# Tuning a minibinder against an NlpC/P60 domain protein

The target is a bacterial protein containing an NlpC/P60 domain. Its site combines a helix bearing hydrophobic and acidic side chains with neighbouring loops and arginine-bearing strands. The binder has 67 residues and two helices.

Target sequence: MLAPDRLAIIALAALLTACASKVPPPYSPSVVTAPAQQFSPAAEDVLFRALGLVGTPYRWGGNTPDSGFDCSGLIGYVYRDAVGISLPRSTRELIAMRAPSIGVNALQSGDLVFFATNGGGQVSHAGIYVGEGRFVHAPRTGGTVRLDSLSNSYWQRSYLSAKRVIFDPRLAQNH

Starting binder: RIELLRAELRAALREAIKLYDKYAGDEYDDNDDDRYYRAVQRALQAFFRGIFNALYRIRRAIRRLEQ

Backbone model:
């Protein structure tokens, strides 16, 4: 009993993703006045790599696409593969890093988000923020890497903090 | 011109995320024991993995042009 709209979306999304965003009309933009919110190339690489792993099976102790991922294994793989950064393996080590803490209103793609999912306020889970209130994570045994929302009441209640670990040398900014 | 390609790629990513939210979102449904329902969810996750991975590969190609 597969819903007809889900079948249609599967076929249509494959076509639309490839074709619908083709060439805009020719134009010559003047000087682009770049606001302070210019995307870091490294953060964009992390964003796309993390999303590109959605659907990979969860595996306790896993840290590759072929073997599957646990939560910190996904984070480590994405940062190593996309930007060449080695991060600590465990969630406790990740939240303890000497990296800037980021307020929830200042989140940018690539930031690590941390949660206390076992109660008691101690970190037990982490993911990669991908903008617009969403994060990518490997949630638990039996699941897959997935996109979830910080506005969801479960993730909202368990949220602890965020850290930024990306520096883009071409922008020479440490935020 | 690379800036236009990046903007189009970001737009495609946003649309893929909207579709994901609509059709592949909640694996925690009360139908977890339904083998048919779980098979559908695995297929949706694999489908979106294909889309997002394709967008990632395009991003990598654009990055190489920037270097």
């Amino acid at each position: 009993m597969l819903a007809p709209d889900r079948l249609a979306i599967i076929a249509l999304a494959a076509l639309l993703t490839a074709c619908a965003s083709k060439v805009p009309p020719p134009y010559s933009p003047s000087v682009v006045t770049a606001p302070a919110q210019q995307f870091s190339p490294a953060a964009e690489d992390v964003l796309f790599r993390a999303l590109g792993l959605v659907g990979t099976p969860y595996r306790w102790g896993g840290n590759t696409p072929d073997s599957g991922f646990d939560c910190s294994g996904l984070i480590g793989y994405v940062y190593r593969d996309a930007v060449g950064i080695s991060l600590p393996r465990s969630t406790r080590e990740l939240i303890a890093m000497r990296a800037p803490s980021i307020g929830v209103n200042a989140l940018q793609s690539g930031d690590l988000v941390f949660f206390a999912t076992n109660g008691g306020g101690q970190v037990s889970h982490a993911g990669i923020y991908v903008g617009e209130g969403r994060f990518v994570h490997a949630p638990r045994t039996g699941g897959t890497v997935r996109l979830d929302s910080l506005s969801n009441s479960y993730w909202q209640r368990s949220y602890l903090s965020a850290k930024r670990v990306i520096f883009d040398p071409r922008l020479a900014q440490n935020h | 011109r690379i800036e236009l390609l990046r903007a189009e790629l970001r737009a495609a990513l946003r649309e893929a995320i909207k579709l994901y939210d609509k059709y592949a979102g909640d694996e925690y449904d009360d139908n977890d024991d339904d083998r048919y329902y779980r098979a559908v969810q695995r297929a949706l996750q694999a489908f979106f993995r294909g889309i997002f991975n394709a967008l990632y590969r395009i991003r990598r190609a654009i990055r190489r042009l920037e270097q």

All structures and binding outcomes here are computed, and none has been measured. Each mutant is made from the current lead, initially the starting binder, and replacements always refer to the binder.

## Mutant 1

E3 has no steady contact, while Q45 in helix 2 grazes target V54, G55, T144 and V145. Following E3D and Q45F, how does predicted binding compare with the current lead?

Result: It is worse. The binder shifts and F45 only brushes the target, apparently adding bulk without useful packing.

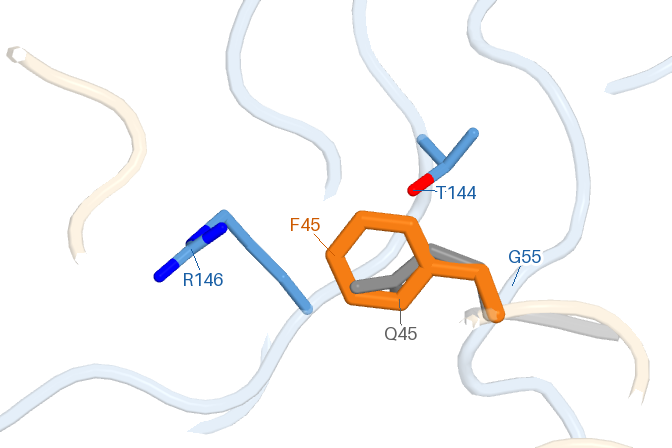
Q45F near target G55, T144 and R146, with the old side chain overlaid in gray, the new one orange and the target blue. Throughout, dashed lines are the polar contacts of just the one model drawn; the text follows the consensus of the predictions, so the two can differ.

## Mutant 2

Should D26E, Y36F, Q41E and R49D be considered a predicted gain of binding? R49 rests against target V54 and G55, D26 skims target R146, and the others make no lasting contact.

Result: No, the mutant is predicted to lose binding. D49 keeps both neighbours, but the binder moves, costing Y20 its contact with target V54 and R59 its hydrogen bond to target P41. No single replacement can be blamed.

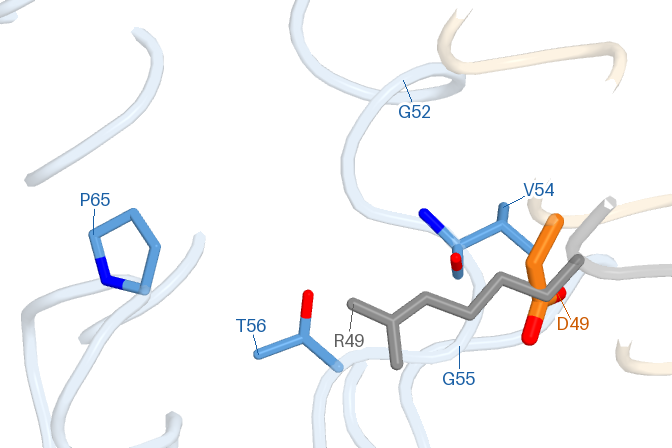
R49D beside target V54, G55 and T56.

## Mutant 3

In helix 1, Y20 lies against target V54 and L147, while E8 has no partner. Do E8D and Y20F leave predicted affinity intact?

Result: No, predicted affinity drops sharply, and no reliable complex emerges. The lost tyrosine hydroxyl may matter, though E8D could contribute.

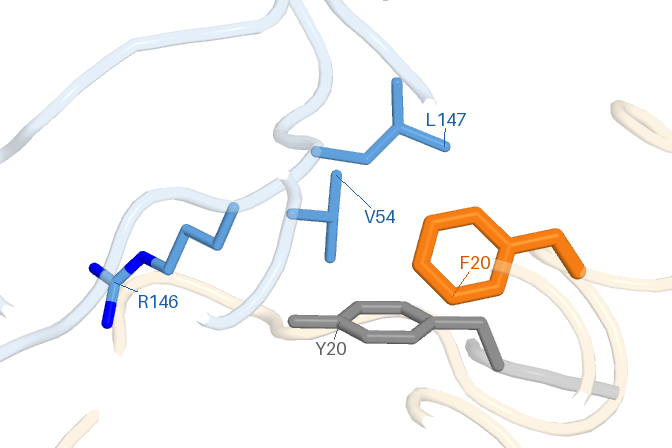
Y20F with target V54, R146 and L147.

## Mutant 4

F52 in helix 2 contacts target L51 and V54, whereas L44 does not engage the target. How do L44Y and F52Y affect modelled binding?

Result: It worsens. Y52 keeps the same partners in a shifted pose, but its hydroxyl may suit these nonpolar surroundings poorly.

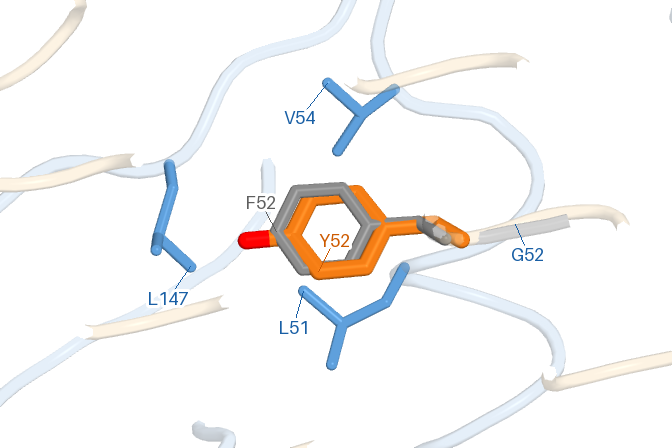
F52Y against target L51 and V54.

## Mutant 5

Do R10F and F52Y make a predicted gain-of-binding mutant? R10 grazes target E44, and F52 sits on target L51 and V54.

Result: No, predicted binding falls. F10 reaches target Q38, E44 and F48, but the binder shifts and Y20 leaves target V54. F52Y, shared with mutant 4, is the likelier cause.

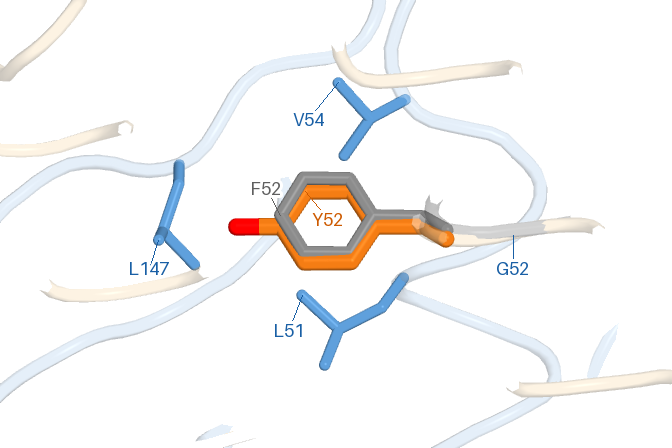
F52Y with target L51, G52, V54 and L147.

## Mutant 6

Y56 lies against target F48 and R49 and hydrogen-bonds to target D81, while Q41 has no steady partner. Is predicted affinity preserved with Q41L and Y56L?

Result: No, it falls steeply, leaving no trustworthy pose. Leucine lacks tyrosine's broad ring and hydroxyl, a plausible explanation.

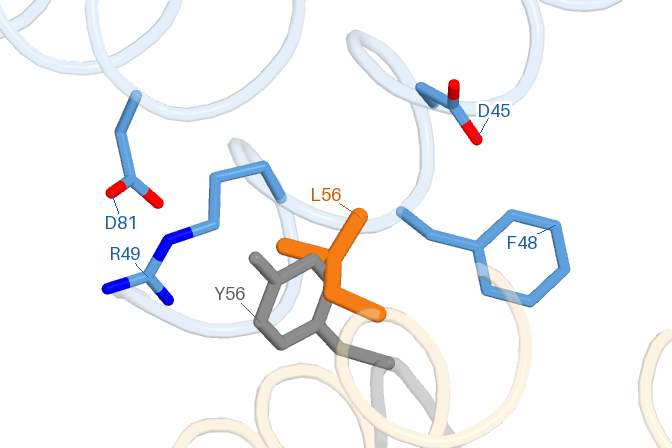
Y56L, overlaid on the earlier pose, near target F48, R49 and D81.

## Mutant 7

L4 makes no lasting contact, and Y20 covers target V54 and L147. After L4Y and Y20I, how does predicted binding compare?

Result: It is far worse, with no dependable placement. Hydrophobicity alone seems insufficient at position 20.

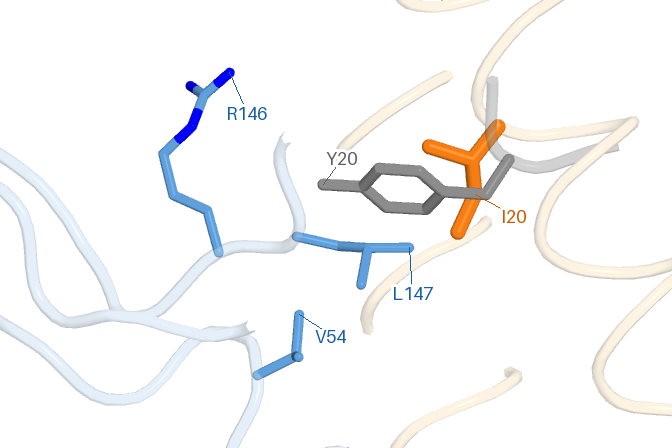
Y20I near target V54, R146 and L147.

## Mutant 8

Should L4E, Y28I, Y36E and L44K count as a computed gain? None of the original residues touches the target steadily.

Result: No, predicted binding is neutral. In a shifted pose, I28 brushes the target's G142–T144 loop and binder G25 loses its backbone hydrogen bond to target R146. These peripheral positions appear tolerant.

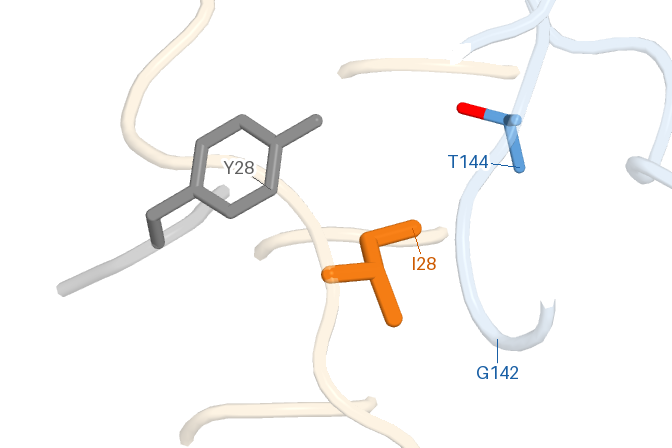
Y28I near target G142 and T144, with the old binder overlaid.

## Mutant 9

Do Y20L and R63T leave expected affinity intact? Y20 contacts target V54 and L147, and R63 forms a salt bridge with target D45.

Result: No, expected affinity drops greatly and the pose becomes uncertain. Losing either the ring or the charge pair could be responsible.

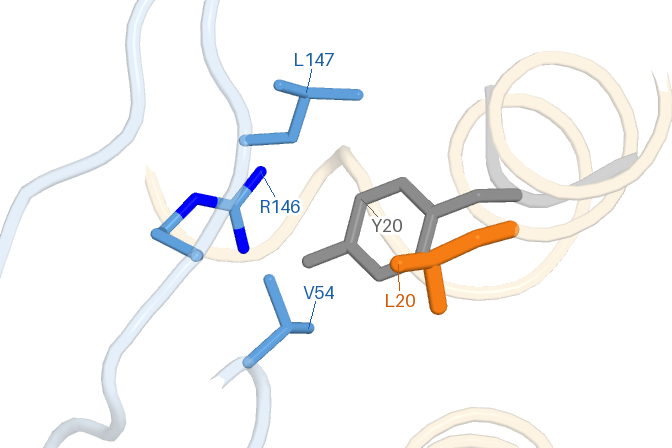
Y20L, overlaid on the earlier pose, near target V54 and L147.

## Mutant 10

Neither F47 nor A61, both in helix 2, has a steady target contact. How does the binder's predicted binding fare with F47D and A61E?

Result: It is much worse, with no credible complex. Known contacts do not explain this, but charging two nonpolar positions might destabilize the binder.

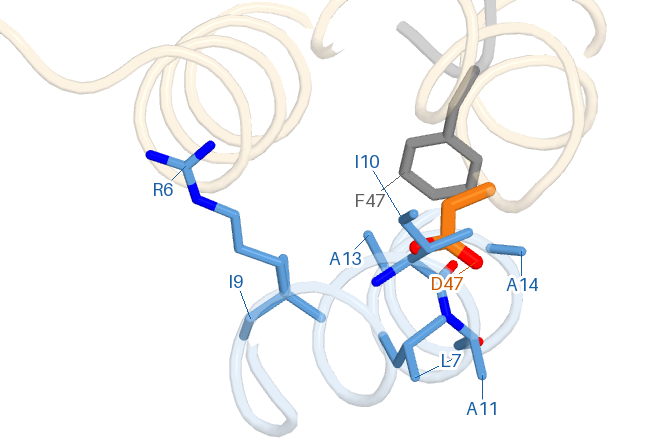
F47D, overlaid on the earlier pose, near target L7, I10 and A14.

## Mutant 11

R6 skims target E44, and D21 forms a salt bridge with target R134. Are R6K and D21E a predicted gain?

Result: Yes, predicted binding improves, and this becomes the current lead. The pose shifts, K6 makes no steady contact, and E21 both pairs with and lies against target R134. Glutamate's extra reach may help, though neither replacement is tested alone.

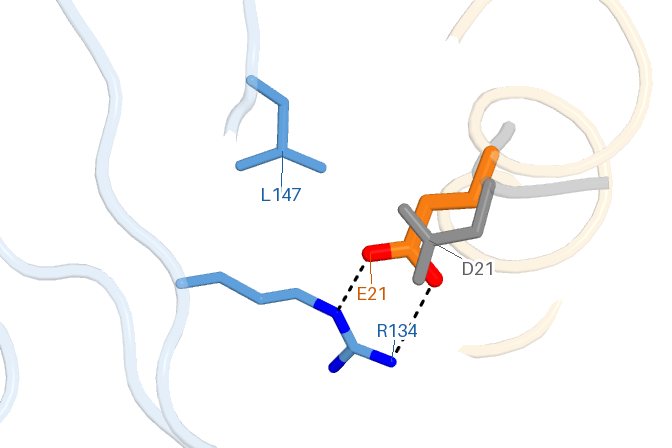
D21E with target R134 and L147.

## Mutant 12

Does modelled affinity hold with E15H and Y20W? E15 has no partner, and Y20 rests on target V54 and L147.

Result: Yes, modelled affinity is intact, and the current lead stays. W20 keeps both contacts and adds target R146 as the binder shifts. Unlike phenylalanine, isoleucine and leucine, tryptophan shares tyrosine's combination of a ring and a hydrogen-bond donor, which may explain the tolerance.

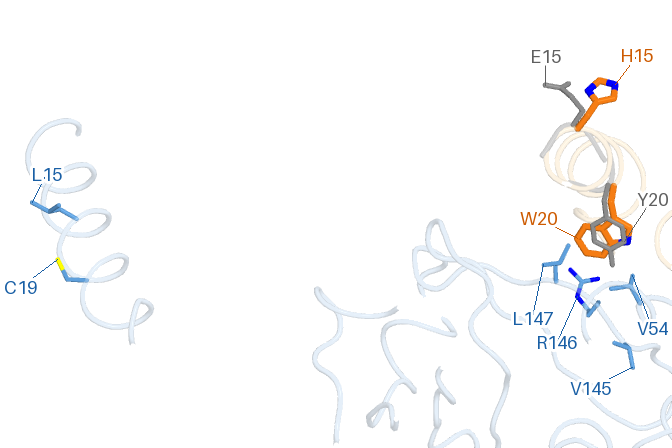
Y20W and E15H with target L15, V54, R146 and L147.

## Mutant 13

Q41 has no steady contact. R59 touches target F48, forms salt bridges with target E44 and D45, and hydrogen-bonds to the backbone of target P41. Following Q41E and R59Y, how does predicted binding compare?

Result: It is better, giving a new current lead. Y59 lies across target E44, D45 and F48 and hydrogen-bonds to D45, while E41 grazes target R146. The shifted binder gains contacts through A24 and Q45 and loses some through L13, L55 and R63. Ring packing may compensate for the lost salt bridges.

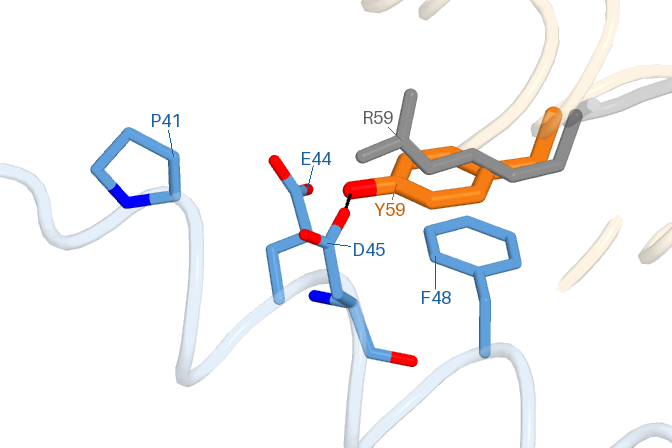
R59Y against target E44, D45 and F48.

## Mutant 14

D30 and N31 sit in the binder's connecting loop without target partners. Should D30P and N31K be considered a predicted gain?

Result: No, predicted binding is neutral. The pose moves, but neither new residue engages the target, which probably explains the indifference.

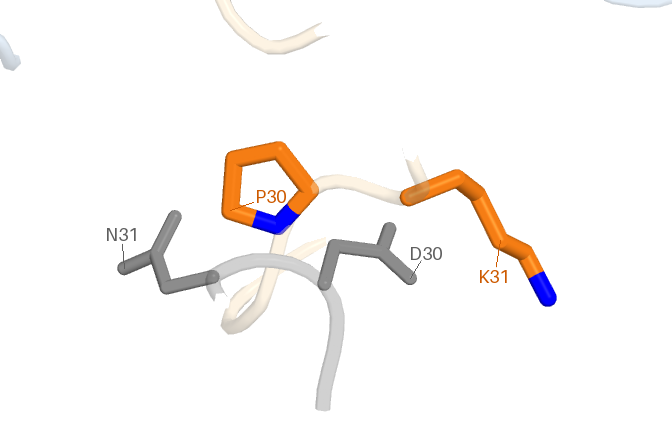
D30P and N31K, with no target residue close enough to draw.

## Mutant 15

L4 has no partner, and R49 runs along target V54, G55 and T56. Do L4M and R49S leave computed affinity intact?

Result: Yes, it is about the same, so the current lead stands. In a shifted pose, S49 hydrogen-bonds to the backbone of target V54, perhaps offsetting the lost packing.

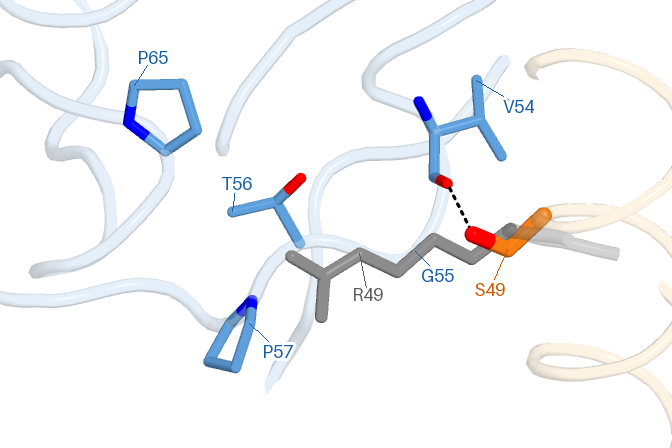
R49S beside target V54, G55 and T56.

## Mutant 16

How do L44F, R49W, Y56H and Q67M change predicted binding? R49 contacts target V54–T56, Y56 contacts target F48 and R49, and the other two have no partners.

Result: It becomes far worse. The binder moves, W49 touches only target G55, and binder A24 loses its hydrogen bond to target R146. H56 retains its neighbours. Tryptophan may fit the loop poorly, or histidine may inadequately replace tyrosine.

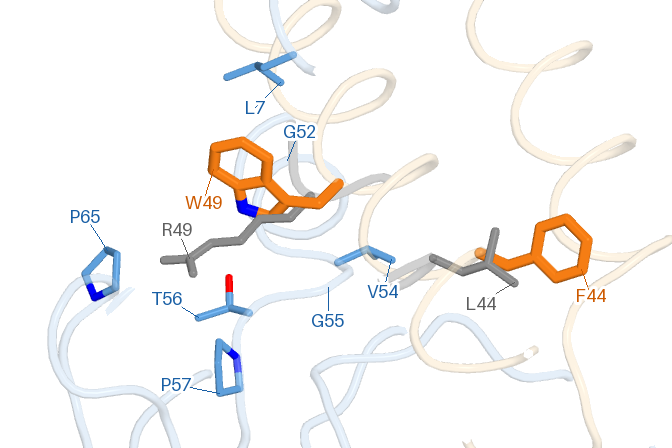
R49W and L44F with target L7, V54, G55 and T56.

## Mutant 17

Are R1S, R10F, R38L and Y59H a predicted gain? R10 now forms a salt bridge with target E44, Y59 covers target E44, D45 and F48 and hydrogen-bonds to D45, and R1 and R38 have no partners.

Result: Yes, predicted binding improves, and all four are kept. F10 nestles against target F39, E44, L47 and F48, while H59 retains the packing without the hydrogen bonds. Binder K6 and R63 gain salt bridges to target E44. F10 plausibly helps by covering nonpolar surface, here without the F52Y of mutant 5, but its effect is not isolated.

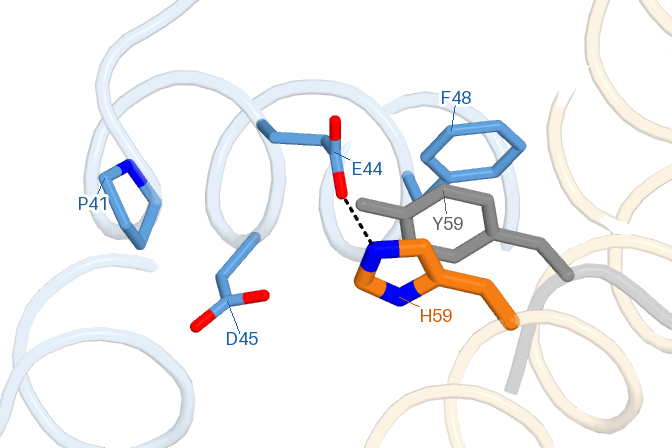
Y59H against target E44, D45 and F48.

## The final design

Mutant 17 is the best overall, with a confidently modelled interface and far better predicted binding than the start. It carries R1S, R6K, R10F, D21E, R38L, Q41E and R59H.

Final binder: SIELLKAELFAALREAIKLYEKYAGDEYDDNDDDRYYLAVERALQAFFRGIFNALYRIHRAIRRLEQ

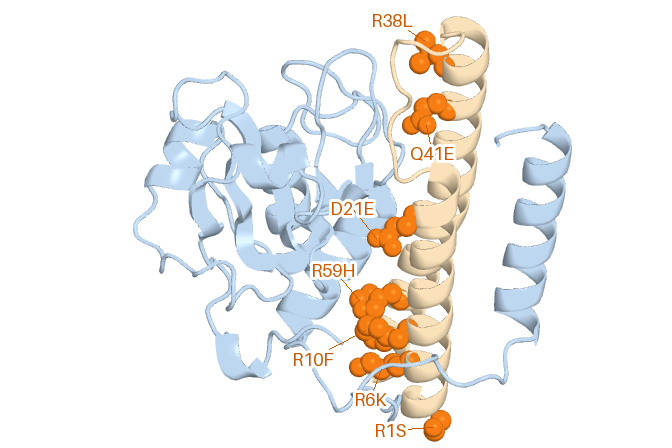
The final complex, with the target pale blue, the binder pale orange and changed side chains as orange spheres.

## What this target wants

The predictions favor a nonpolar centre, with binder L9, F10, L13, I17 and F52 covering target F48, L51, V54 and L147. They favor tyrosine or tryptophan at binder position 20, where Y20 finally hydrogen-bonds to the backbone of target L147, along with tyrosine at 56 and tyrosine or histidine at 59.

Complementary charges line the rim. Binder K6 and R63 meet the target's acidic E44–D45 patch, E21 meets target R134, and E27 and E41 meet target R146.

Although the replacements always come in combination, the predictions argue against aliphatic residues or phenylalanine at binder position 20, tyrosine at 52, smaller side chains at 56, aspartate or tryptophan at 49, and acids at 47 and 61.